# Side-chain changes in a minibinder against acyl carrier protein

The target is acyl carrier protein from Actinomycetes.

Target sequence: MKGSNVLEQEFTIDDLKRILLEGAGADEGVDLDGDILDTDFEELGYESLALLETGGRIEREFGVPLDDDVFNDNRTPRALVAAINATLKGLVDAA

Starting binder: SEEEIIQAIKKEISKELNKNLRKEYLEILKKYPNEATYEKVMKFVRKVRKMIREGMKPGVTLEEFEEVIEKIEEELEELIEEVAEENQ

Folding the sequences together gives this model.
């Protein structure tokens, strides 16, 4: 359950699905229904170049810097969501 | 079959091309980290992805696929020049 803090920032699987469909996947007819948490992004229809737009949208919307290799290091939605939230937490803790 | 071999070769070339293009686009975005450059690069990324998909279609020869790659490289050079001019 989310806390009662007004400014808490969290990146969710629903945020990722929305961003994937808004960008690189819009023209592809990509199907993100069902359990995608442990499916490799390439199997979902998202190759390295497609994920450039995804990464840029995440950085801009959530104010989080993403490493160039974030999608190579985090090949599935589950891994990516965890990595982004760890980065967001690190930014708050370091401030 | 020969068609299966051709498609496997095109797939491997496409994977390497995608990785290299991502690196090139990231360099541009790091050099010119503004909204206008970002939008231009993302529009170009969508165009290139479409060009690669067309080249991957059955019946497109390896020679025709190589021509697609050459055109992508030409357009990348044009993007780099255009972005540089806009950020003078």
């Amino acid at each position: 359950m989310k806390g009662s803090n007004v400014l808490e920032q969290e990146f969710t699987i629903d945020d990722l699905k929305r961003i994937l469909l808004e960008g690189a996947g819009a023209d592809e007819g990509v199907d993100l229904d069902g359990d995608i948490l442990d499916t490799d992004f390439e199997e979902l229809g998202y190759e390295s170049l497609a994920l450039l737009e995804t990464g840029g949208r995440i950085e801009r919307e959530f104010g989080v810097p993403l490493d160039d290799d974030v999608f190579n290091d985090n090949r599935t939605p589950r891994a990516l969501v965890a990595a982004i939230n760890a980065t967001l937490k690190g930014l708050v803790d370091a401030a | 079959s020969e068609e299966e071999i051709i498609q496997a070769i095109k797939k491997e070339i496409s994977k390497e091309l995608n990785k290299n293009l991502r690196k090139e686009y990231l360099e541009i975005l790091k050099k010119y980290p503004n909204e206008a450059t970002y939008e231009k690069v993302m529009k170009f990324v969508r165009k290139v992805r479409k060009m690669i998909r067309e080249g991957m279609k059955p019946g497109v020869t390896l020679e025709e696929f190589e021509e697609v790659i050459e055109k992508i490289e030409e357009e990348l050079e044009e993007l780099i020049e255009e972005v540089a001019e806009e950020n003078q």

All structures and binding outcomes here are computed predictions, not measurements.

## Step 1: R49F

The predicted effect of R49F is reduced target engagement relative to the starting design. On binder helix 2, R49 forms salt bridges with target E28 and E47, hydrogen-bonds to the backbone of target A24, and rests against target L49 and A50. Phenylalanine cannot supply the polar contacts, which may be why the variant has no reliable docked position. R49 stays.

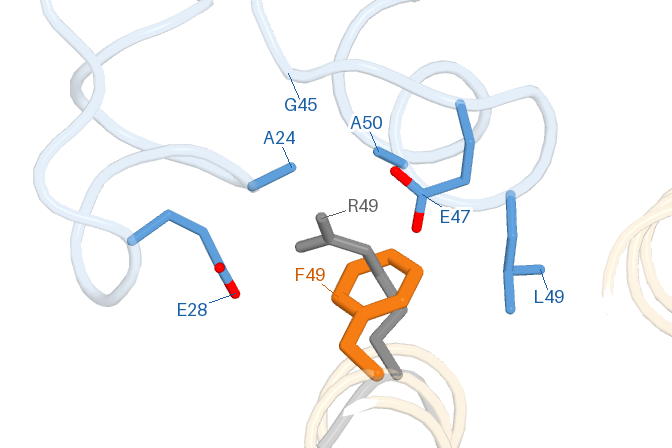
R49F laid onto the earlier design's pose, with the old side chain in gray, the new one in orange, and target residues including A24, E28 and E47 in blue. These views use one predicted model apiece and draw its polar contacts as dashes; the text follows the consensus of the predictions, so the two can differ.

## Step 2: R22L

R22L, within binder helix 1, is predicted to strongly disfavor binding. The arginine lies against target S48 and hydrogen-bonds to the backbone of target S48 and D68. A leucine side chain is shorter and donates no hydrogen bonds, so it probably gives up an anchor, although the variant's placement is too uncertain to show this. The change is dropped.

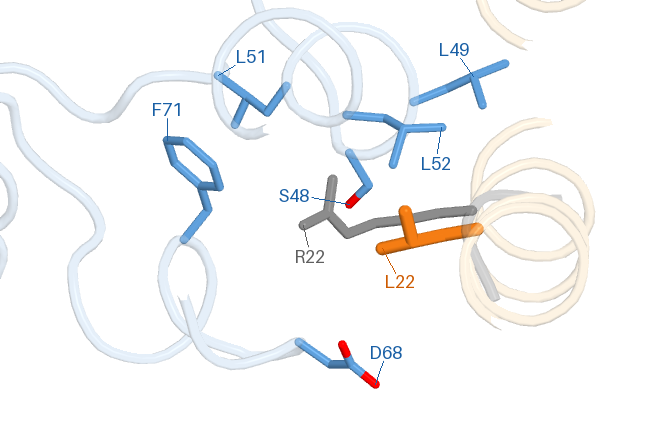
R22L superimposed on the earlier design's pose, near target S48, L52 and D68.

## Step 3: R49Y

Judged against the best design so far, still the starting one, R49Y greatly diminishes predicted binding. No dependable complex emerges. Tyrosine offers a hydroxyl that phenylalanine lacks, but a neutral, rigid ring seems a poor substitute for a flexible cation beside target E28 and E47. The binder keeps R49.

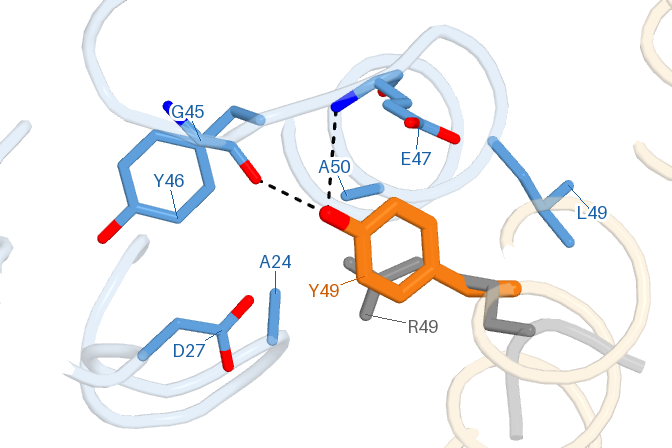
R49Y with target A24, D27, E47 and L49.

## Step 4: V45M

With V45M, modelled target engagement falls far below that of the best design so far. V45, on binder helix 2, sits against target L49, as do binder L21 and Y25. Methionine is also nonpolar but longer, and it may crowd this cluster. The variant cannot be placed reliably, so crowding remains an inference. V45 stays.

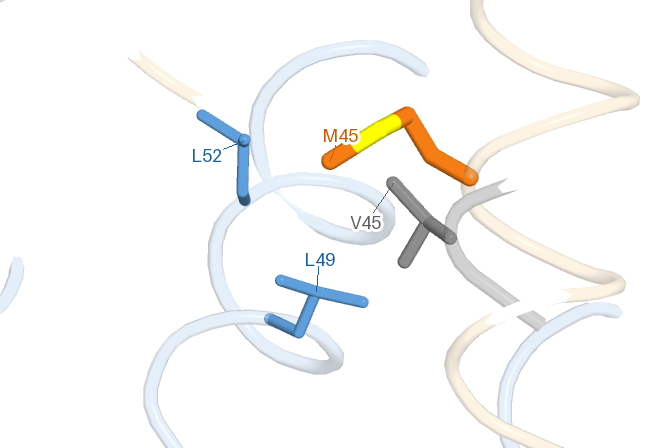
V45M beside target L49 and L52.

## Step 5: R49N

R49N, in the binding region of helix 2, is expected to disfavor binding heavily. Asparagine is polar, but it has neither the charge to pair with target E28 and E47 nor arginine's reach toward the backbone of target A24. The bound arrangement is unresolved. The result suggests that ring bulk is not the only difficulty at this position, and R49 is retained.

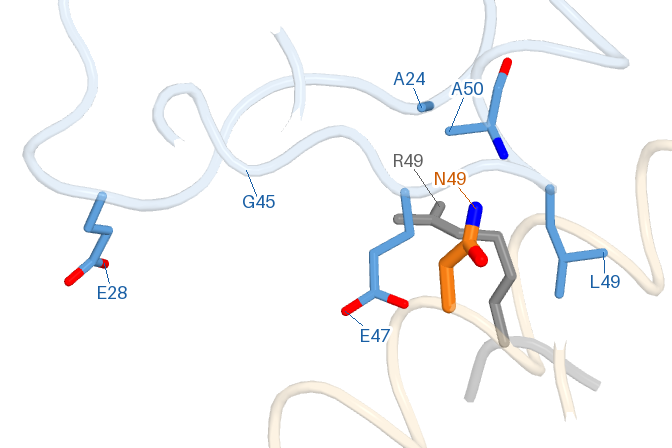
R49N with target A24, E28, E47 and A50.

## Step 6: K19E

Compared with the best design so far, K19E confers improved predicted binding. This position on binder helix 1 only grazes target S48 with either side chain, so the contacts do not explain the gain. K19E is carried forward.

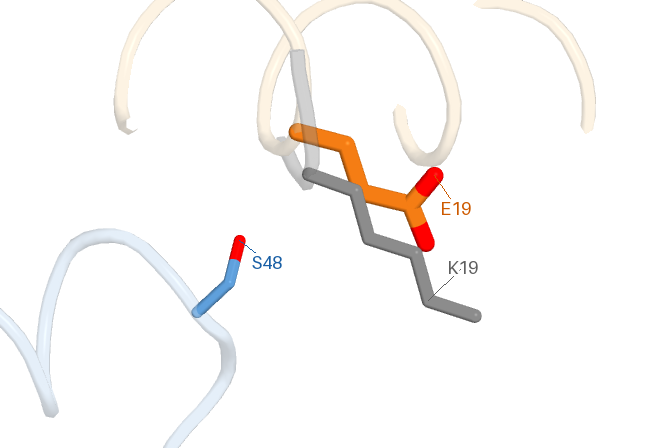
K19E next to target S48.

## Step 7: R49K

The computed effect of R49K is sharply reduced engagement relative to the best design so far, now the K19E variant. There, binder R49 pairs with target E28 and E47 and touches target L49 and A50. Lysine preserves the charge yet yields no trustworthy complex. The site appears to need arginine's flat guanidinium group, which spreads its hydrogen-bond donors over a wider span. R49 stays.

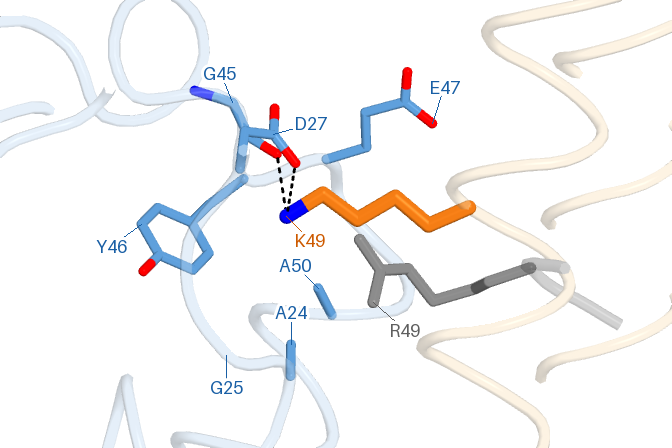
R49K among target A24, D27, E47 and A50.

## Step 8: N18K

N18K, on binder helix 1, has a roughly neutral influence on predicted binding. Asparagine touches target L49, while lysine lies along both target E47 and L49. The new positive charge forms no salt bridge with that glutamate, which may be why it brings no clear benefit. The change is not adopted.

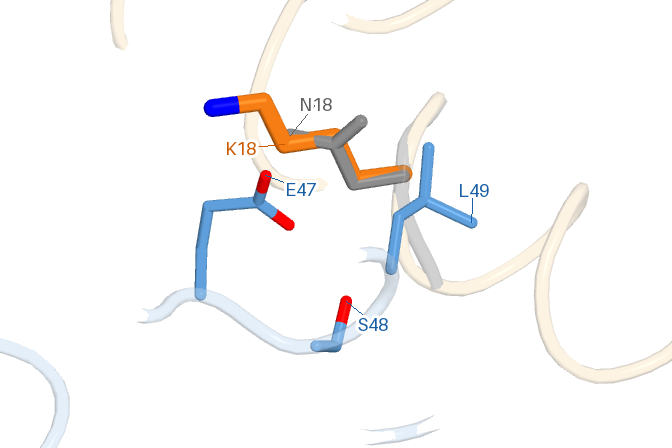
N18K with target E47, S48 and L49.

## Step 9: Y25F

Set against the best design so far, Y25F improves modelled binding. Either ring, projecting from binder helix 1, nestles against target L49 and L52, and binder R22 now also touches target L52. Removing the hydroxyl plausibly suits this leucine patch, since a polar group is costly to bury without a partner. Y25F is carried forward with K19E.

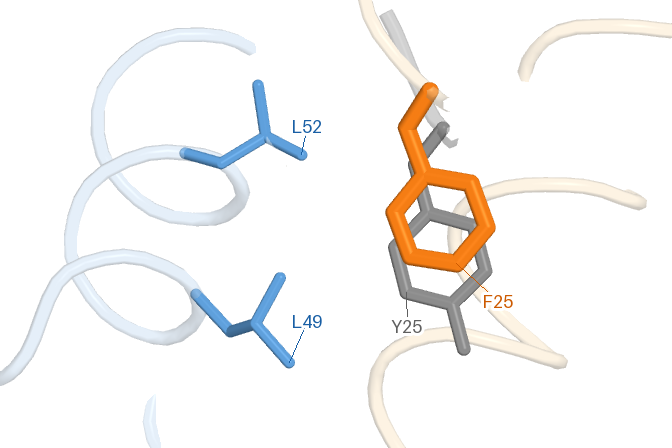
Y25F beside target L49 and L52.

## Step 10: K30Q

K30Q reduces predicted engagement relative to the best design so far. K30, on binder helix 1, forms a salt bridge with target D68, whereas neutral glutamine holds no lasting contact. Binder R22 also loses its contact with target L52. The missing charge pair is the likeliest cause, and K30 stays.

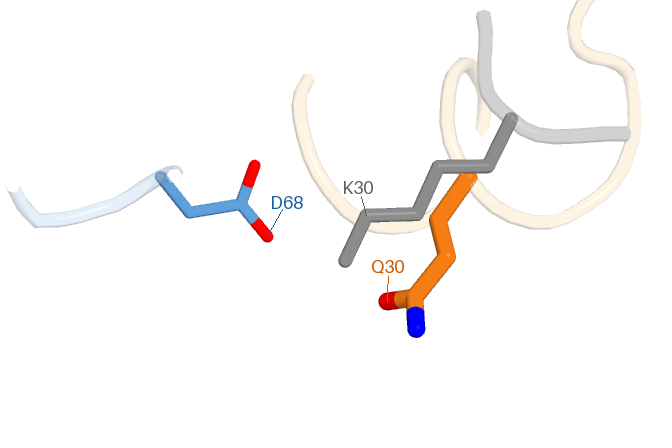
K30Q with target D68.

## Step 11: R22W

R22W, within the binding face of helix 1, is computed to strongly disfavor binding. Arginine runs along target S48 and L52 and hydrogen-bonds to the backbone of target D68. A broad, rigid indole probably cannot follow the same path, though there is no reliable docked structure to check. The change is discarded.

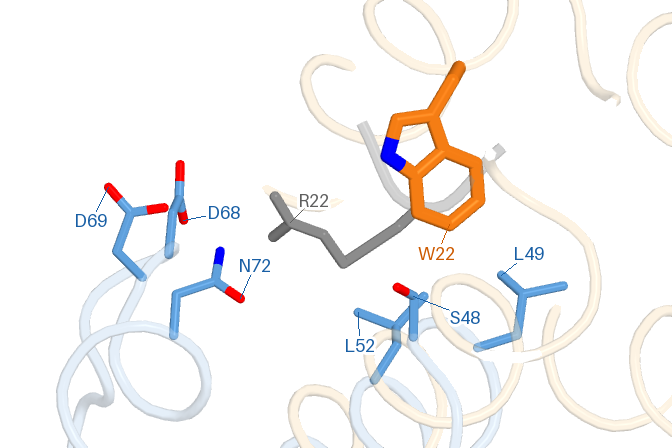
R22W overlaid on the earlier design's pose, with target S48, L52, D68 and D69.

## Step 12: Y38S

Judged against the best design so far, Y38S confers diminished predicted binding. The tyrosine on binder helix 2 covers target G56 and R60, while serine makes no persistent contact. The salt bridge from binder E35 to target R60 also disappears. The ring likely fills the space over the glycine and steadies the arginine for pairing. Y38 stays.

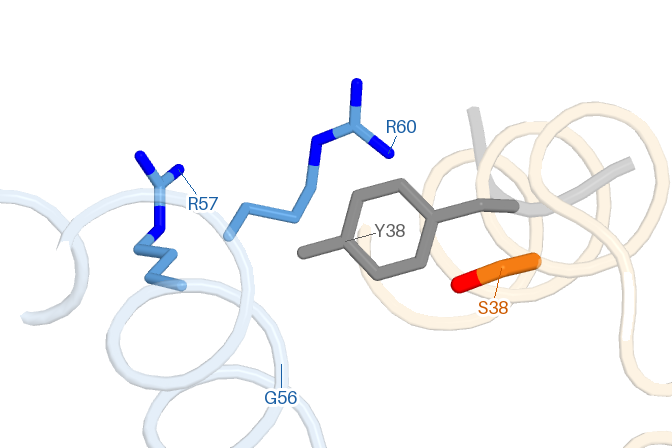
Y38S opposite target G56, R57 and R60.

## Step 13: R22L

The effect of R22L, now alongside K19E and Y25F, is reduced modelled engagement. Leucine still touches target L52 but gives up arginine's contact with target S48 and its hydrogen bond to the backbone of target D68. Binder E19 loses a hydrogen bond it has by now formed with target S48, and binder L26 parts from target L52. As in step 2, nonpolar contact alone seems insufficient here. R22 is retained.

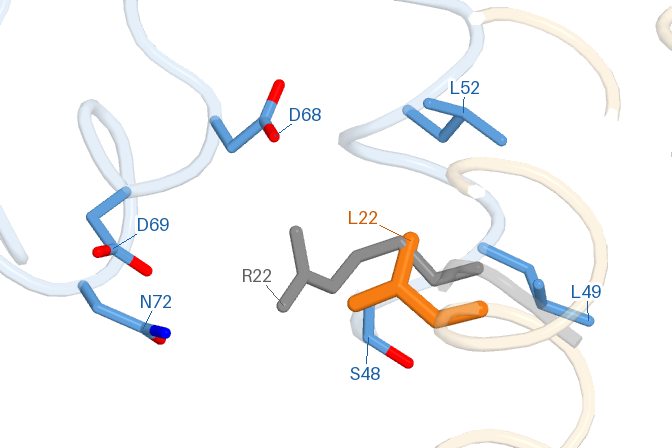
R22L with target S48, L52, D68 and N72.

## Step 14: N18Q

N18Q, in the binding region of helix 1, is predicted to favor binding. Glutamine keeps asparagine's contacts with target E47 and L49 and adds hydrogen bonds to target E47 and the backbone of target L49. Its extra methylene probably brings the amide within reach of these partners.

Elsewhere, binder S14 gains a hydrogen bond to target E47, binder K15 meets target E42, and binder V48 meets target L49, while binder R49 loses its salt bridge with target E47. N18Q is carried forward with K19E and Y25F.

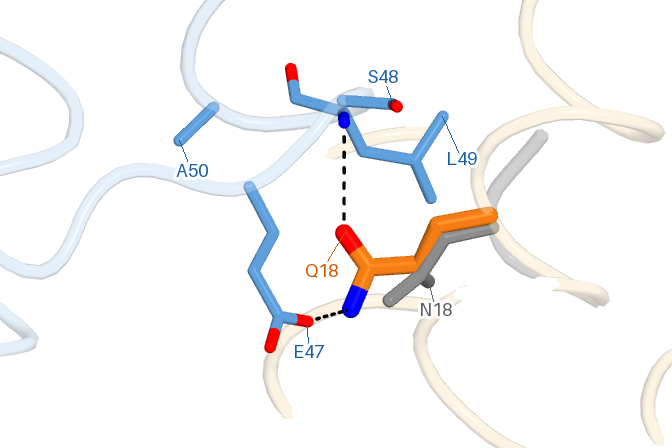
N18Q with target E47, S48, L49 and A50.

## Step 15: Q18K

Compared with the best design so far, Q18K diminishes expected binding. Lysine still lies against target E47 and L49, but glutamine's hydrogen bonds vanish, as do the contacts just gained by binder S14, K15 and V48. Binder R49 regains its salt bridge with target E47, apparently too little to compensate. Together with step 8, this suggests that a well-placed amide matters more here than charge. Q18 stays.

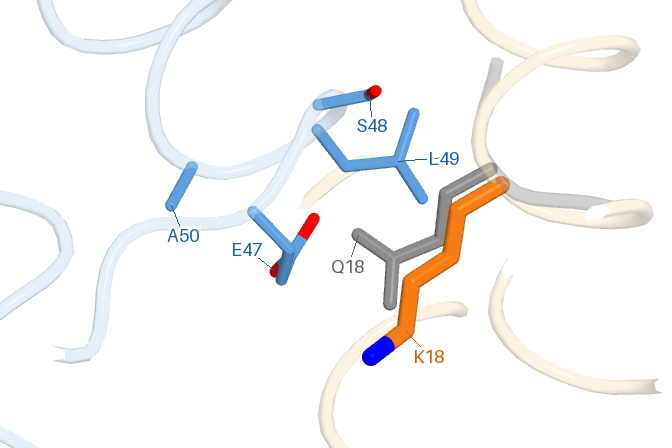
Q18K near target E47, S48, L49 and A50.

## Step 16: K23I

With K23I, predicted engagement is comparable to that of the best design so far. Neither side chain at this position on binder helix 1 keeps in contact with the target, which probably explains why exchanging a charge for a branched hydrocarbon matters so little. The change is not kept.

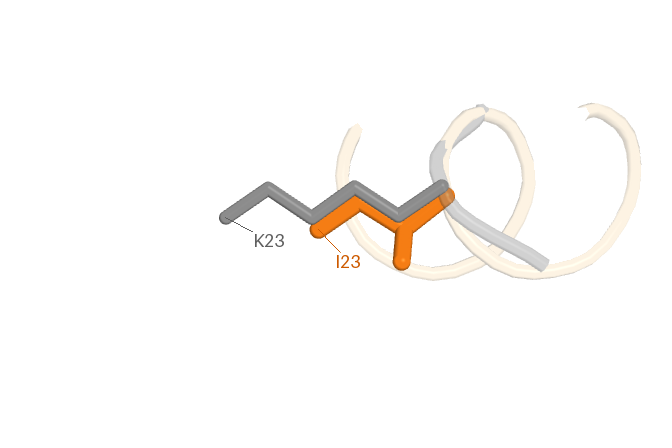
K23I, with no target residue close enough to be drawn.

## Step 17: M42R

M42R, on binder helix 2, is predicted to disfavor binding severely. Methionine rests against target E53. Arginine does not pair with that glutamate and instead ends up near target R57, where like charges presumably repel. Binder S14 also loses its hydrogen bond to target E47, and binder R22 loses a salt bridge with target D69. M42 stays.

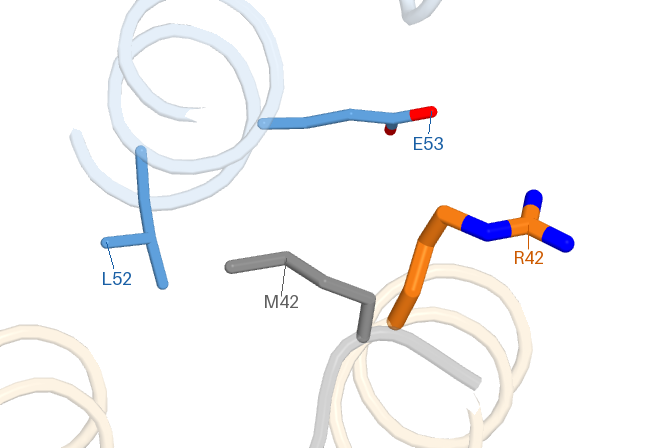
M42R beside target L52 and E53.

## Step 18: F25R

Judged against the best design so far, F25R confers greatly diminished predicted binding. The ring contacts with target L49 and L52 give way to a complex with no dependable geometry. Burying a charge against these leucines is probably costly, in line with the preference for phenylalanine over tyrosine. F25 stays.

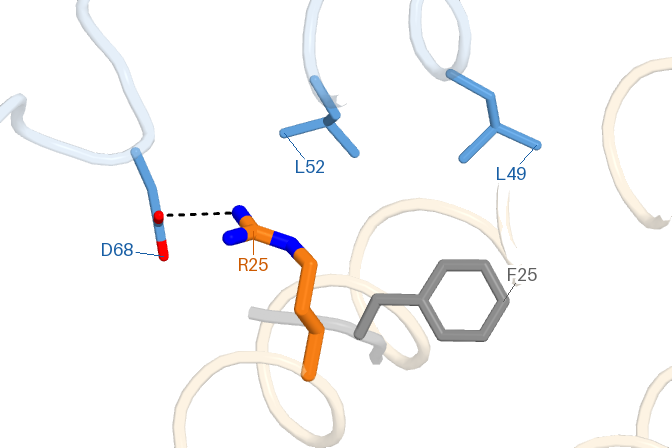
F25R with target L49, L52 and D68.

## The design carrying N18Q, K19E and Y25F

The best design overall combines N18Q, K19E and Y25F. Its predicted binding is far better than that of the starting design, and its interface is modelled with confidence.

Final binder: SEEEIIQAIKKEISKELQENLRKEFLEILKKYPNEATYEKVMKFVRKVRKMIREGMKPGVTLEEFEEVIEKIEEELEELIEEVAEENQ

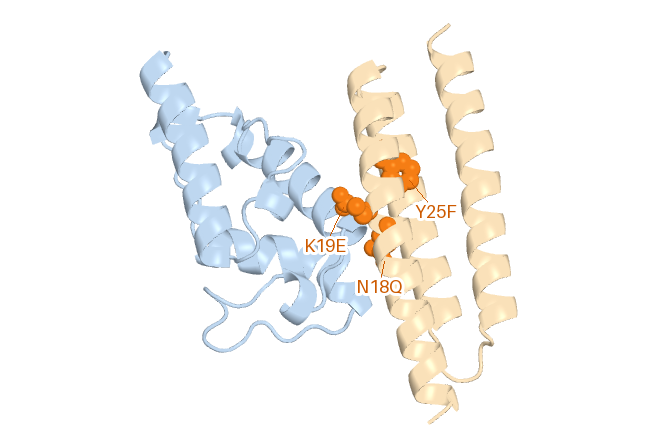
The whole final complex, with the target in pale blue, the binder in pale orange, and the side chains changed by N18Q, K19E and Y25F as orange spheres.

## What this target wants from a binder

The predictions favor a close-fitting nonpolar surface over target L49 and L52, supplied by binder L21, F25, L26, V45 and V48. Binder position 25 does best with an aromatic ring free of polar groups, and position 45 prefers compact valine to methionine.

Around that patch, they favor polar side chains of the right reach and shape. Binder R49 outperforms every replacement tried, and in the final model it meets target D27, E28 and E53 and the backbone of target A24. Binder R22 reaches target D69 and the backbone of target D68, while binder K30 pairs with the charge of target D68. Glutamine suits binder position 18, with hydrogen bonds to target E47 and the backbone of target L49. Glutamate is preferred to lysine at binder position 19 and ends up hydrogen-bonded to target S48 and N72, although those bonds are absent when it is introduced. A large side chain, tyrosine, is favored at binder position 38, over target G56 and R60.

The predictions argue against replacing binder R22 or R49, even with lysine in the latter case, and against neutralizing binder K30, shrinking binder Y38 or lengthening binder V45. Although much of the target site is acidic, they also argue against adding positive charge indiscriminately: arginine is strongly disfavored at binder position 25, which faces the target's leucines, and at binder position 42, where it approaches target R57.